# Side-chain changes in a minibinder against a Sulfolobaceae cobalamin adenosyltransferase-like protein

The starting design is a helical minibinder of 67 residues, modelled with its second and third helices against a largely helical face of its target, a cobalamin adenosyltransferase-like domain-containing protein from Sulfolobaceae.

Target sequence: MTVWYTGTGDKGKTKLPSVGEIWKDDDIVNAIGDLDELNASLGVISSLYPQLREIMVRIQSDIFSLSSEIAGFDMNFEEEKVKWIEEEISSFSKGIPELRNFILPGGHVAASFLHLARTICRRSERSVVKILKRSKAKDVHVKYLNRLSSLLFVLALYVNKQEKVQEIIWKR

Starting binder sequence: EDEEEIIRLLAEMEKAMETDPEKFAKLFERAAKLAEKIQGKDPEEFQKKIRRLFELLMAFVLFQASQ

Folding the sequences together gives this model.
Amino acid sequence: MTVWYTGTGDKGKTKLPSVGEIWKDDDIVNAIGDLDELNASLGVISSLYPQLREIMVRIQSDIFSLSSEIAGFDMNFEEEKVKWIEEEISSFSKGIPELRNFILPGGHVAASFLHLARTICRRSERSVVKILKRSKAKDVHVKYLNRLSSLLFVLALYVNKQEKVQEIIWKR
Amino acid sequence: EDEEEIIRLLAEMEKAMETDPEKFAKLFERAAKLAEKIQGKDPEEFQKKIRRLFELLMAFVLFQASQ
Repeated sequence: MTVWYTGTGDKGKTKLPSVGEIWKDDDIVNAIGDLDELNASLGVISSLYPQLREIMVRIQSDIFSLSSEIAGFDMNFEEEKVKWIEEEISSFSKGIPELRNFILPGGHVAASFLHLARTICRRSERSVVKILKRSKAKDVHVKYLNRLSSLLFVLALYVNKQEKVQEIIWKR
Repeated sequence: EDEEEIIRLLAEMEKAMETDPEKFAKLFERAAKLAEKIQGKDPEEFQKKIRRLFELLMAFVLFQASQ
């Protein structure tokens, strides 16, 4: 017997916000779907380039917590996660030459997938921004995804450098 | 231990998904916290558990959206 199908709102009470009302929103379903795809793409990178597995696992954990908060679960997603991403950007960008031109995304297979993950992350950010405008997400969620796309870019450059693959400079 | 408990919680979530959303939510939060505990100990096992939890989360959300 399905309890969920009966008595919704009858006694002047709405469904539990964390369970019912949030999940009927197409924008929330789409945002969680984008985040699921992002998480899967990081799993691919983890398999292709085990040197990055530890950082991929941490990011996958953060994305899961973010997705769970979007779905209405209390995961305590806060600013320390953003600070960690910023620290990783700083750490991995050391020794990477300053880019003065646009690059063509690619190179080593893991770097290519990092660029793909970056674009999925940017789409996920747009999806979360859409629900933030409706107060269904937190500012920290958007900030995390914004920083994450930057980290994924830096990691792609890092992998190409480690594997001695030259970036392809795009000249107009 | 924590990995065995997560497996048990996943099975209970599958049973509760269509019939008891409040129970699903409590099981989900417990499973997520246990998965975080194994993150540093066993990254490969953590990735398997997170993949499974994401699958259940998405299935639950889609089921609720279809009601």

On binder helix 2, Phe24, Ala25, Phe28 and Glu29 gather around Phe73 in a target loop. Both helices cover target Phe64, using Phe28, Ala32, Ile50, Leu53 and Phe54. Near the beginning of helix 3, binder Phe46 and Gln47 lie against target Val57, while the far end reaches target Trp23, Val29 and Ile32.

All structures and outcomes here are a model's predictions, plausible but not verified by experiment. Each design changes the binder and is compared with the baseline, the best design up to that point.

## Design 1: Phe54→Ile, Gln67→Val

With Ile54 and Val67, the design underperforms the start in silico. Binder Phe54 spans target Leu35, Asp36, Asn39, Ile63, Phe64 and Ser67, whereas isoleucine reaches only Asp36, Asn39 and Phe64. The terminal valine adds a backbone hydrogen bond to target Lys24, apparently too little to offset the missing ring. Neither change is kept.

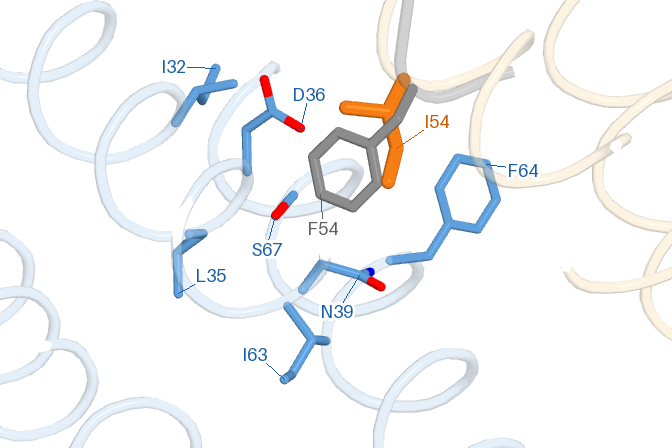
Phe54→Ile near target Asp36, Asn39 and Phe64, with the old side chain gray, the new one orange and target residues blue. Dashes in these pictures mark polar contacts in a single prediction; only those that persist from model to model count as bonds in the text.

## Design 2: Thr19→Trp, Glu22→Phe, Gln67→Trp

These three aromatic substitutions come out behind in the prediction and are dropped. Binder Phe22 adds target Pro17 to an existing contact with Leu16, and Trp67 meets target Trp4. Position 19, on helix 1, has no lasting contact before or after. The added packing does not explain the decline.

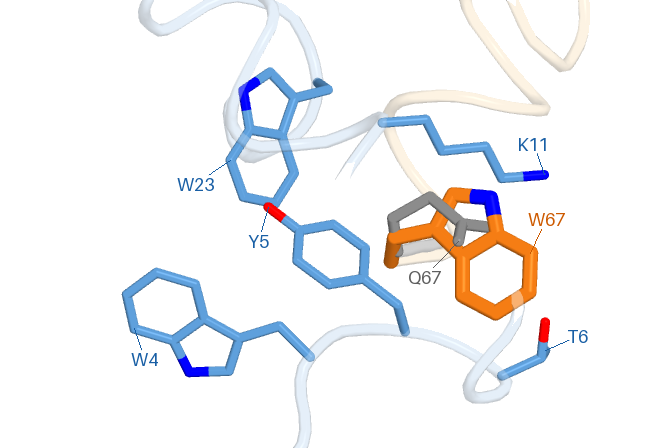
Gln67→Trp beside target Trp4, Tyr5 and Trp23.

## Design 3: Pro21→Asp, Phe28→Arg, Phe46→Val

The binder carrying Asp21, Arg28 and Val46 is far less likely to bind, by the model, and is discarded. It cannot be placed reliably on the target. In the baseline, Pro21 touches target Val19, Phe28 lies against target Phe64, Ser68 and Phe73, and Phe46 covers target Val57 and Ser61. Putting charges at two mostly nonpolar contacts while shrinking a third plausibly undermines the fit.

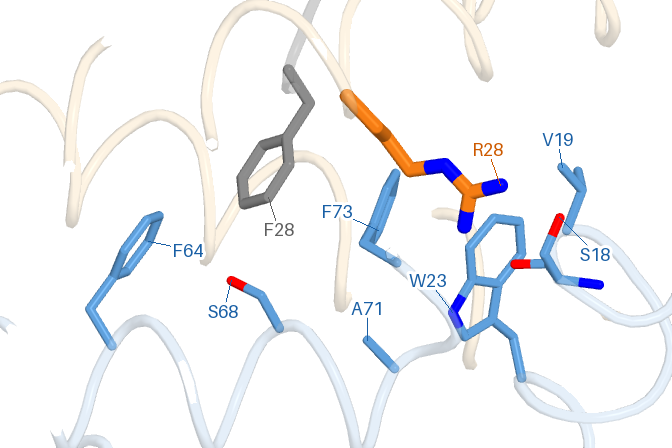
Phe28→Arg, with the variant superimposed on the baseline pose, near target Phe64, Ser68 and Phe73.

## Design 4: Gln39→Met, Gln64→Met

When both glutamines become methionine, the modelled interface improves. On helix 2, position 39 gives up a hydrogen bond to target Ser61, keeps Val57 and adds Arg58. On helix 3, position 64 stays against target Trp23. Flexible, nonpolar methionine may suit these hydrocarbon surfaces better than an amide, although the two contributions cannot be separated. This design becomes the baseline.

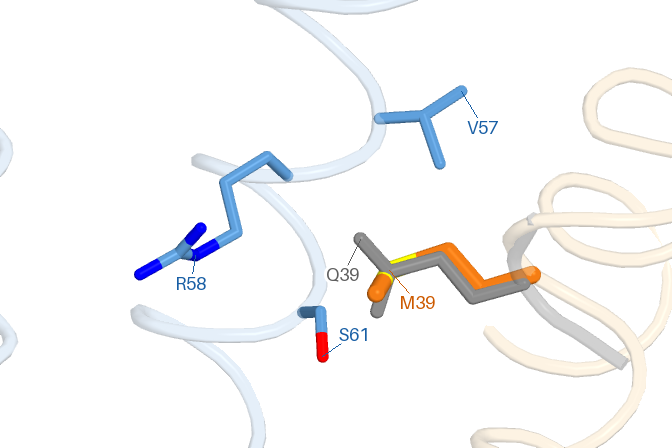
Gln39→Met with target Val57, Arg58 and Ser61.

## Design 5: Arg51→Ala, Met58→Leu, Leu62→Glu

Ala51, Leu58 and Glu62, all on helix 3, are together predicted to stabilize the complex. Leu58 retains methionine's contact with target Ile32 and adds Gly33, where the absence of a side chain permits a close approach. Neighbouring binder Leu57 picks up target Ala71. Position 51 stays clear of the target and position 62 only grazes target Val29, so closer packing around Leu58 is a possible cause. All three are carried forward.

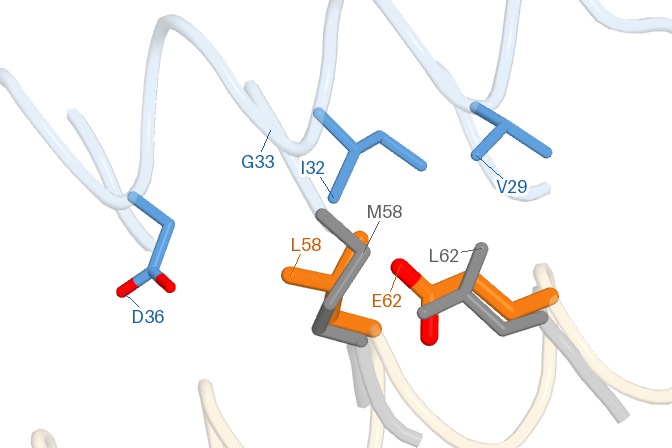
Met58→Leu and Leu62→Glu opposite target Val29, Ile32 and Gly33.

## Design 6: Phe46→Val, Phe60→Trp, Gln67→Tyr

The prediction puts the combination of Val46, Trp60 and Tyr67 behind the baseline, which stands. Trp60 gains packing with target Val19, Ile22 and Phe73, and Tyr67 with target Lys11 and Gly12. However, the smaller Val46 loses target Ser61, and binder Leu57 loses target Ala71. The new contacts may be worth less than those they replace.

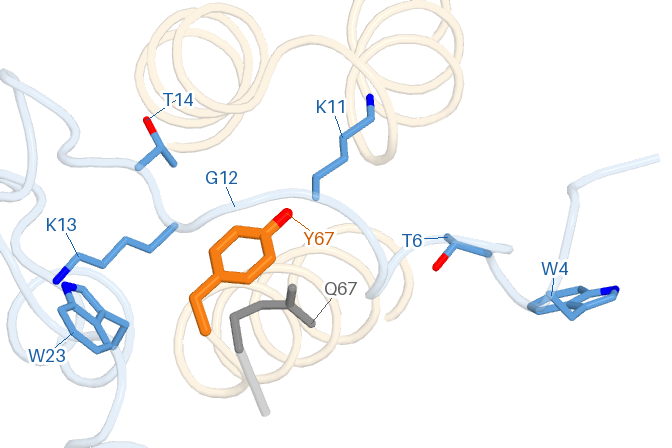
Gln67→Tyr near target Lys11 and Gly12.

## Design 7: Glu29→Met

Methionine at position 29 outperforms glutamate in silico. This helix 2 residue keeps its contact with target Phe73 and now also reaches Met75 in the same loop. Because the change is made alone, the gain belongs to it, probably because an uncharged chain fits two hydrophobic neighbours better than a carboxylate does. Met29 joins the baseline.

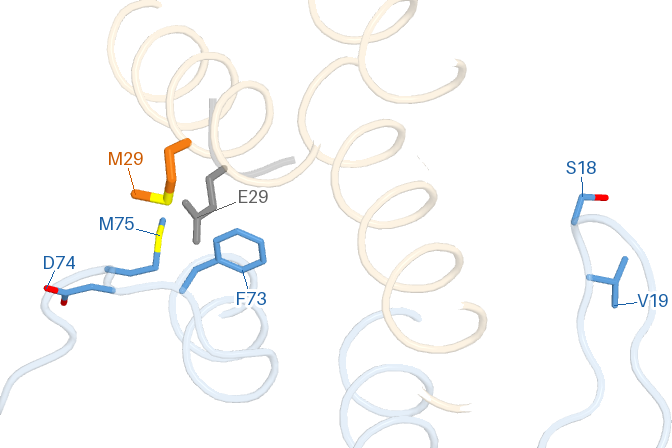
Glu29→Met beside target Phe73, Asp74 and Met75.

## Design 8: Phe28→Leu, Met29→Leu, Ile50→Trp

With two leucines and Trp50, the modelled interface deteriorates sharply. Leu28 loses target Ser68, and Leu29 only brushes the target loop that methionine rested on. Trp50 keeps target Phe64, adds Gln60 and Ser61, and hydrogen-bonds to the Gln60 backbone. Looser helix 2 packing may outweigh these gains, or the bulky indole may itself be costly. None is retained.

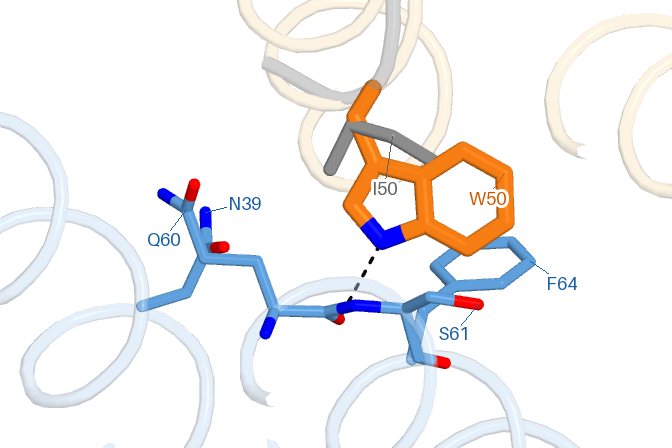
Ile50→Trp near target Gln60, Ser61 and Phe64, with the old binder overlaid on the new pose.

## Design 9: Pro43→Trp, Gln47→Thr, Val61→Ile

Introducing Trp43, Thr47 and Ile61 is predicted to destabilize the complex, so the baseline holds. The shorter Thr47 lacks glutamine's hydrogen bonds to target Ser46 and Gln60, and the baseline's salt bridge between binder Glu44 and target Arg53 disappears. Trp43 adds target Val57, while Ile61 trades target Val29 for Ala71. The lost polar contacts are a likely cost.

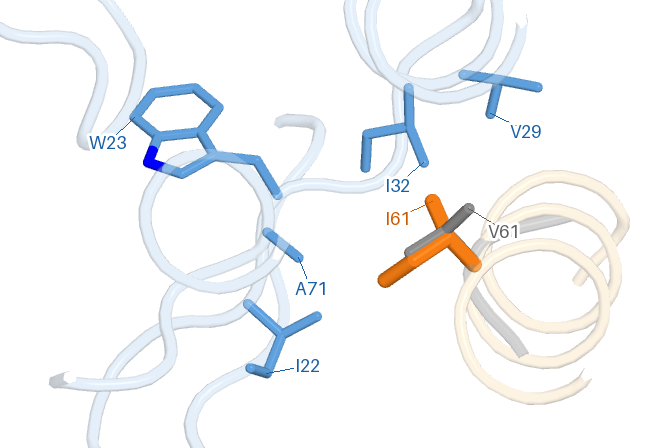
Val61→Ile among target Val29, Ile32 and Ala71, with the old binder overlaid on the new pose.

## Design 10: Met39→Ser, Val61→Met, Ser66→Glu

The design with Ser39, Met61 and Glu66 underperforms in silico and is set aside. Small Ser39 scarcely reaches target Val57. Met61 keeps target Ile32 but exchanges Val29 for Ile22 and Ala71, and position 66 remains outside the interface. Binder Glu44 again loses its salt bridge, which may compound the thinner packing at position 39.

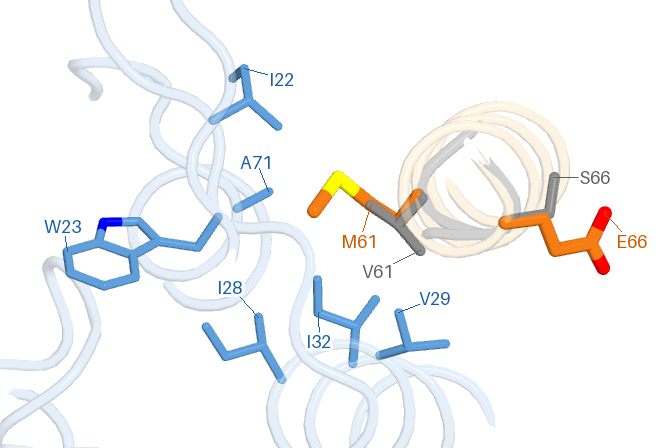
Val61→Met and Ser66→Glu with target Ile22, Val29, Ile32 and Ala71, the old binder superimposed on the new pose.

## Design 11: Phe28→Ser, Ile50→Arg

By the model, Ser28 and Arg50 make binding much less likely. No dependable placement emerges, so the new contacts are unknown. Both original residues cover target Phe64, and removing a ring from one helix while adding a charge to the other probably spoils that hydrophobic cluster. Both changes are rejected.

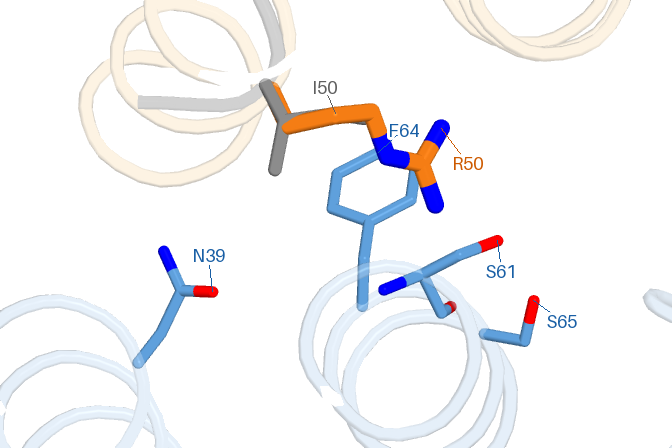
Ile50→Arg, with the variant superimposed on the baseline pose, near target Ser61, Phe64 and Ser65.

## Design 12: Ala25→Ser, Ile38→Leu

Ser25 and Leu38 leave the prediction essentially unchanged. Serine, nearly as small as alanine, still rests on target Phe73, and position 38, further along helix 2, makes no persistent target contact in either form. These conservative changes seem tolerated but are not adopted.

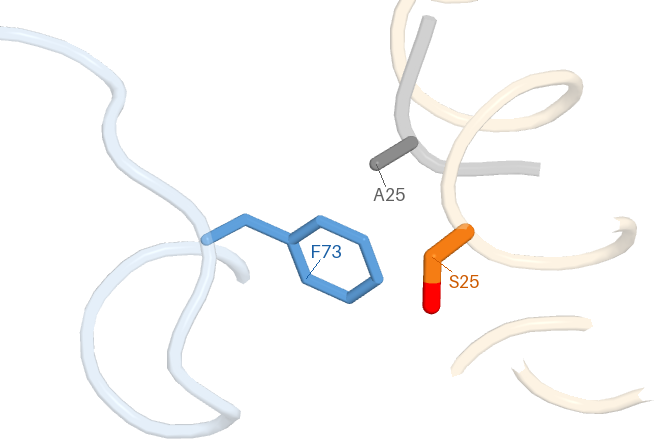
Ala25→Ser next to target Phe73.

## Design 13: Met39→Gln, Gln47→His, Phe54→Met

Restoring Gln39 alongside His47 and Met54 makes the modelled interface deteriorate. Met54 keeps target Asp36, Phe64 and Ser67 but misses Leu35, Asn39 and Ile63. His47 hydrogen-bonds to target Gln60 but not Ser46, Gln39 leaves target Val57, and the binder's Glu44 salt bridge breaks. Any of these losses could contribute, and the baseline stays.

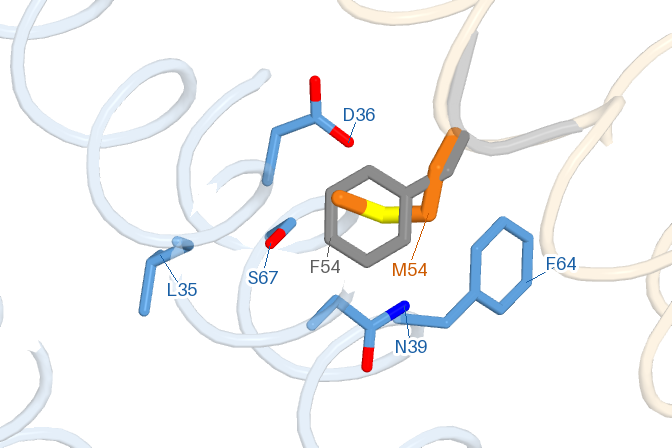
Phe54→Met near target Asp36, Phe64 and Ser67, with the old binder overlaid on the new pose.

## Design 14: Phe54→His, Phe63→Tyr, Ser66→Asp

With His54, Tyr63 and Asp66, the design comes out about level in the prediction and does not replace the baseline. Histidine preserves phenylalanine's contacts except target Ile63, and adds hydrogen bonds to target Asn39 and Ser67. Binder positions 63 and 66 have no stable partner on the target. This partly polar site appears to accept a flat ring of either polarity.

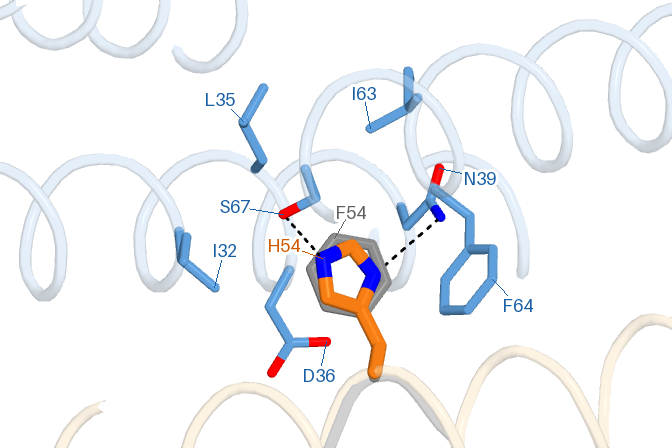
Phe54→His near target Asn39, Phe64 and Ser67, with the old binder overlaid on the new pose.

## Design 15: Met29→Phe, Phe54→Val, Leu58→Phe

Together, Phe29, Val54 and Phe58 are predicted to destabilize the complex severely, and none is kept. Phe29 retains target Phe73 and Met75, and Phe58 adds target Val29 as binder Glu62 loses it. Val54 touches only target Asp36 and Phe64. An underfilled site at position 54 would agree with the isoleucine and methionine designs, though the two new rings may share responsibility.

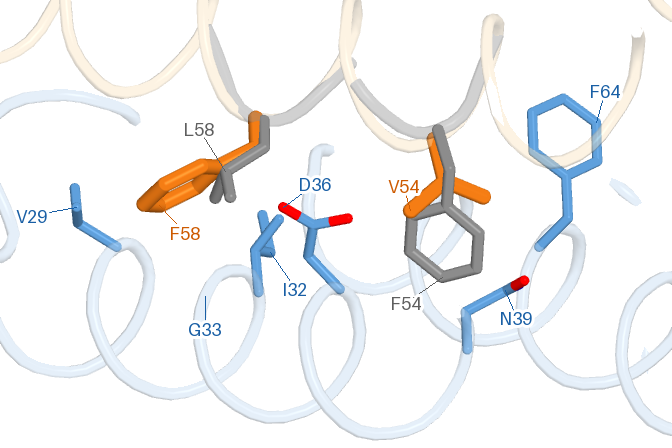
Phe54→Val and Leu58→Phe with target Val29, Ile32, Asp36 and Phe64, the old binder superimposed on the new pose.

## Design 16: Glu44→Ile, Phe46→Met

The pairing of Ile44 and Met46 underperforms in silico and is dropped. Isoleucine still touches target Arg53 but cannot pair with its charge. Met46 keeps target Val57 and loses Ser61, as valine did at this position. Binder Gln47 and Ile50 gain packing around target Gln60, apparently without making up the difference.

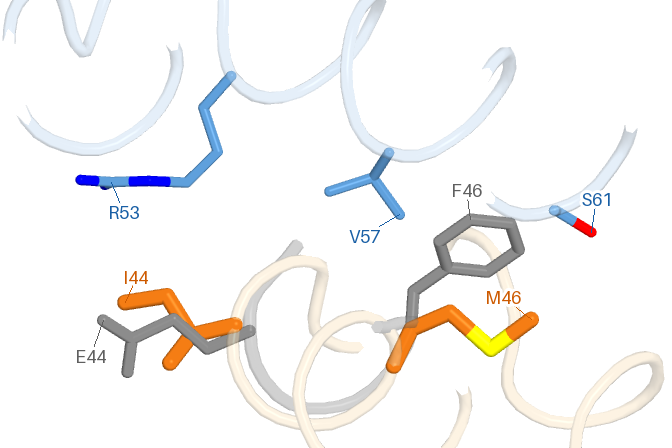
Phe46→Met and Glu44→Ile beside target Arg53, Val57 and Ser61.

## Design 17: Glu55→Arg

Reversing the charge at position 55 leaves the design about as likely to bind, by the model. Neither side chain at this helix 3 position engages the target consistently, which probably explains the indifference despite some contacts shifting elsewhere. The baseline keeps Glu55.

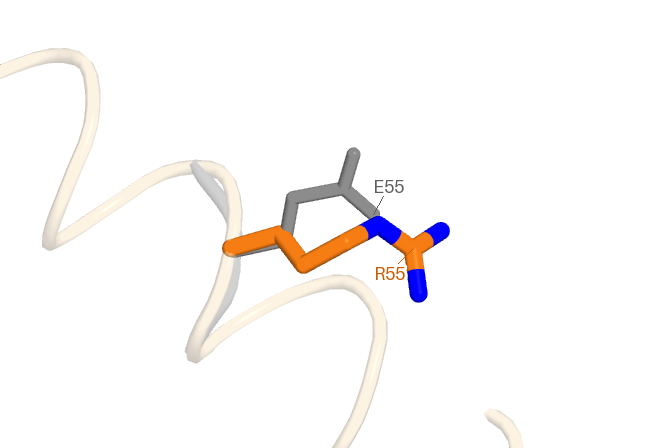
Glu55→Arg, with the old binder overlaid on the new pose and no target residue near enough to show.

## Design 18: Ala25→Ser, Ala32→Leu, Glu62→Ile

The design bearing Ser25, Leu32 and Ile62 falls far behind in the prediction and is discarded. Ser25 still meets target Phe73, Ile62 still meets target Val29, and Leu32 touches target Met75 as well as Phe64, so the contacts offer no clear explanation. Since Ser25 is tolerated in design 12, crowding at position 32 or the loss of glutamate at position 62 seems more likely.

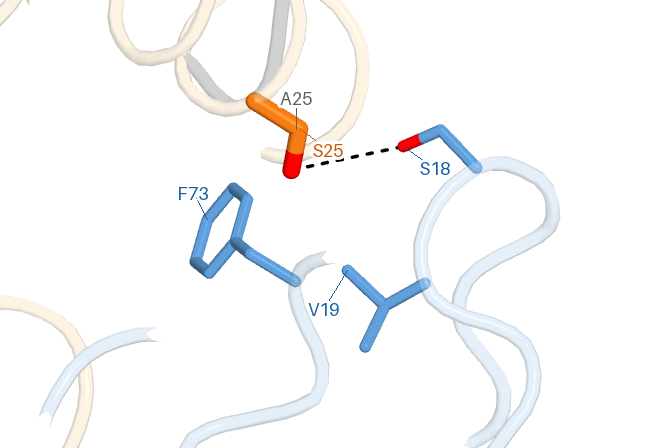
Ala25→Ser near target Ser18, Val19 and Phe73, with the old binder overlaid on the new pose.

## The final design and what the predictions favor

Design 7 is the best overall and comes out far ahead of the start in the prediction, with a confidently modelled interface. It carries Glu29→Met, Gln39→Met, Arg51→Ala, Met58→Leu, Leu62→Glu and Gln64→Met.

Final binder sequence: EDEEEIIRLLAEMEKAMETDPEKFAKLFMRAAKLAEKIMGKDPEEFQKKIARLFELLLAFVEFMASQ

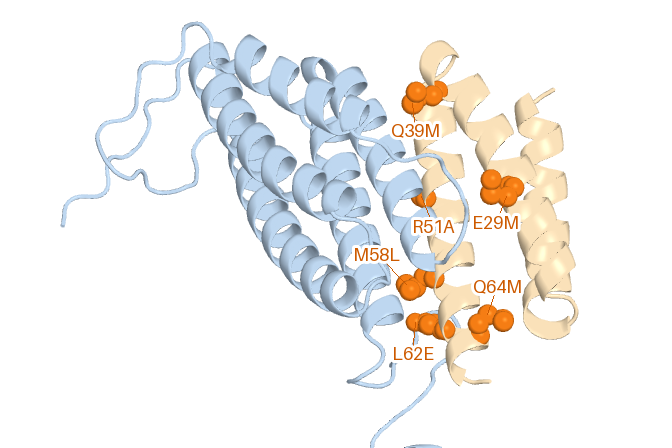
The final complex, with the target pale blue, the binder pale orange and side chains that differ from the start as orange spheres.

The predictions favor a hydrophobic centre around target Phe64 and Phe73, built from binder Phe28, Ile50, Leu53 and Leu57, with small residues at positions 25 and 32. Binder Met29 extends this patch to target Met75 and is the only gain traced to a single change. Binder position 54 appears to need a flat ring, either phenylalanine or a hydrogen-bonding histidine.

On one flank, the model favors binder Met39 and Phe46 over target Val57, Gln47 hydrogen-bonded to target Ser46 and Gln60, and acidic Glu44 paired with target Arg53. On the other, it favors aliphatic Leu58 and Val61 from the binder against target Ile32.

Although the evidence comes from combined changes, the predictions argue against removing the binder's rings at positions 28, 46 and 54, placing charge or extra bulk against target Phe64, and giving up the polar contacts of binder Glu44 and Gln47. Designs that add large aromatic residues at the rim gain contacts with no predicted benefit, so preserving the central fit appears to matter more than enlarging the interface.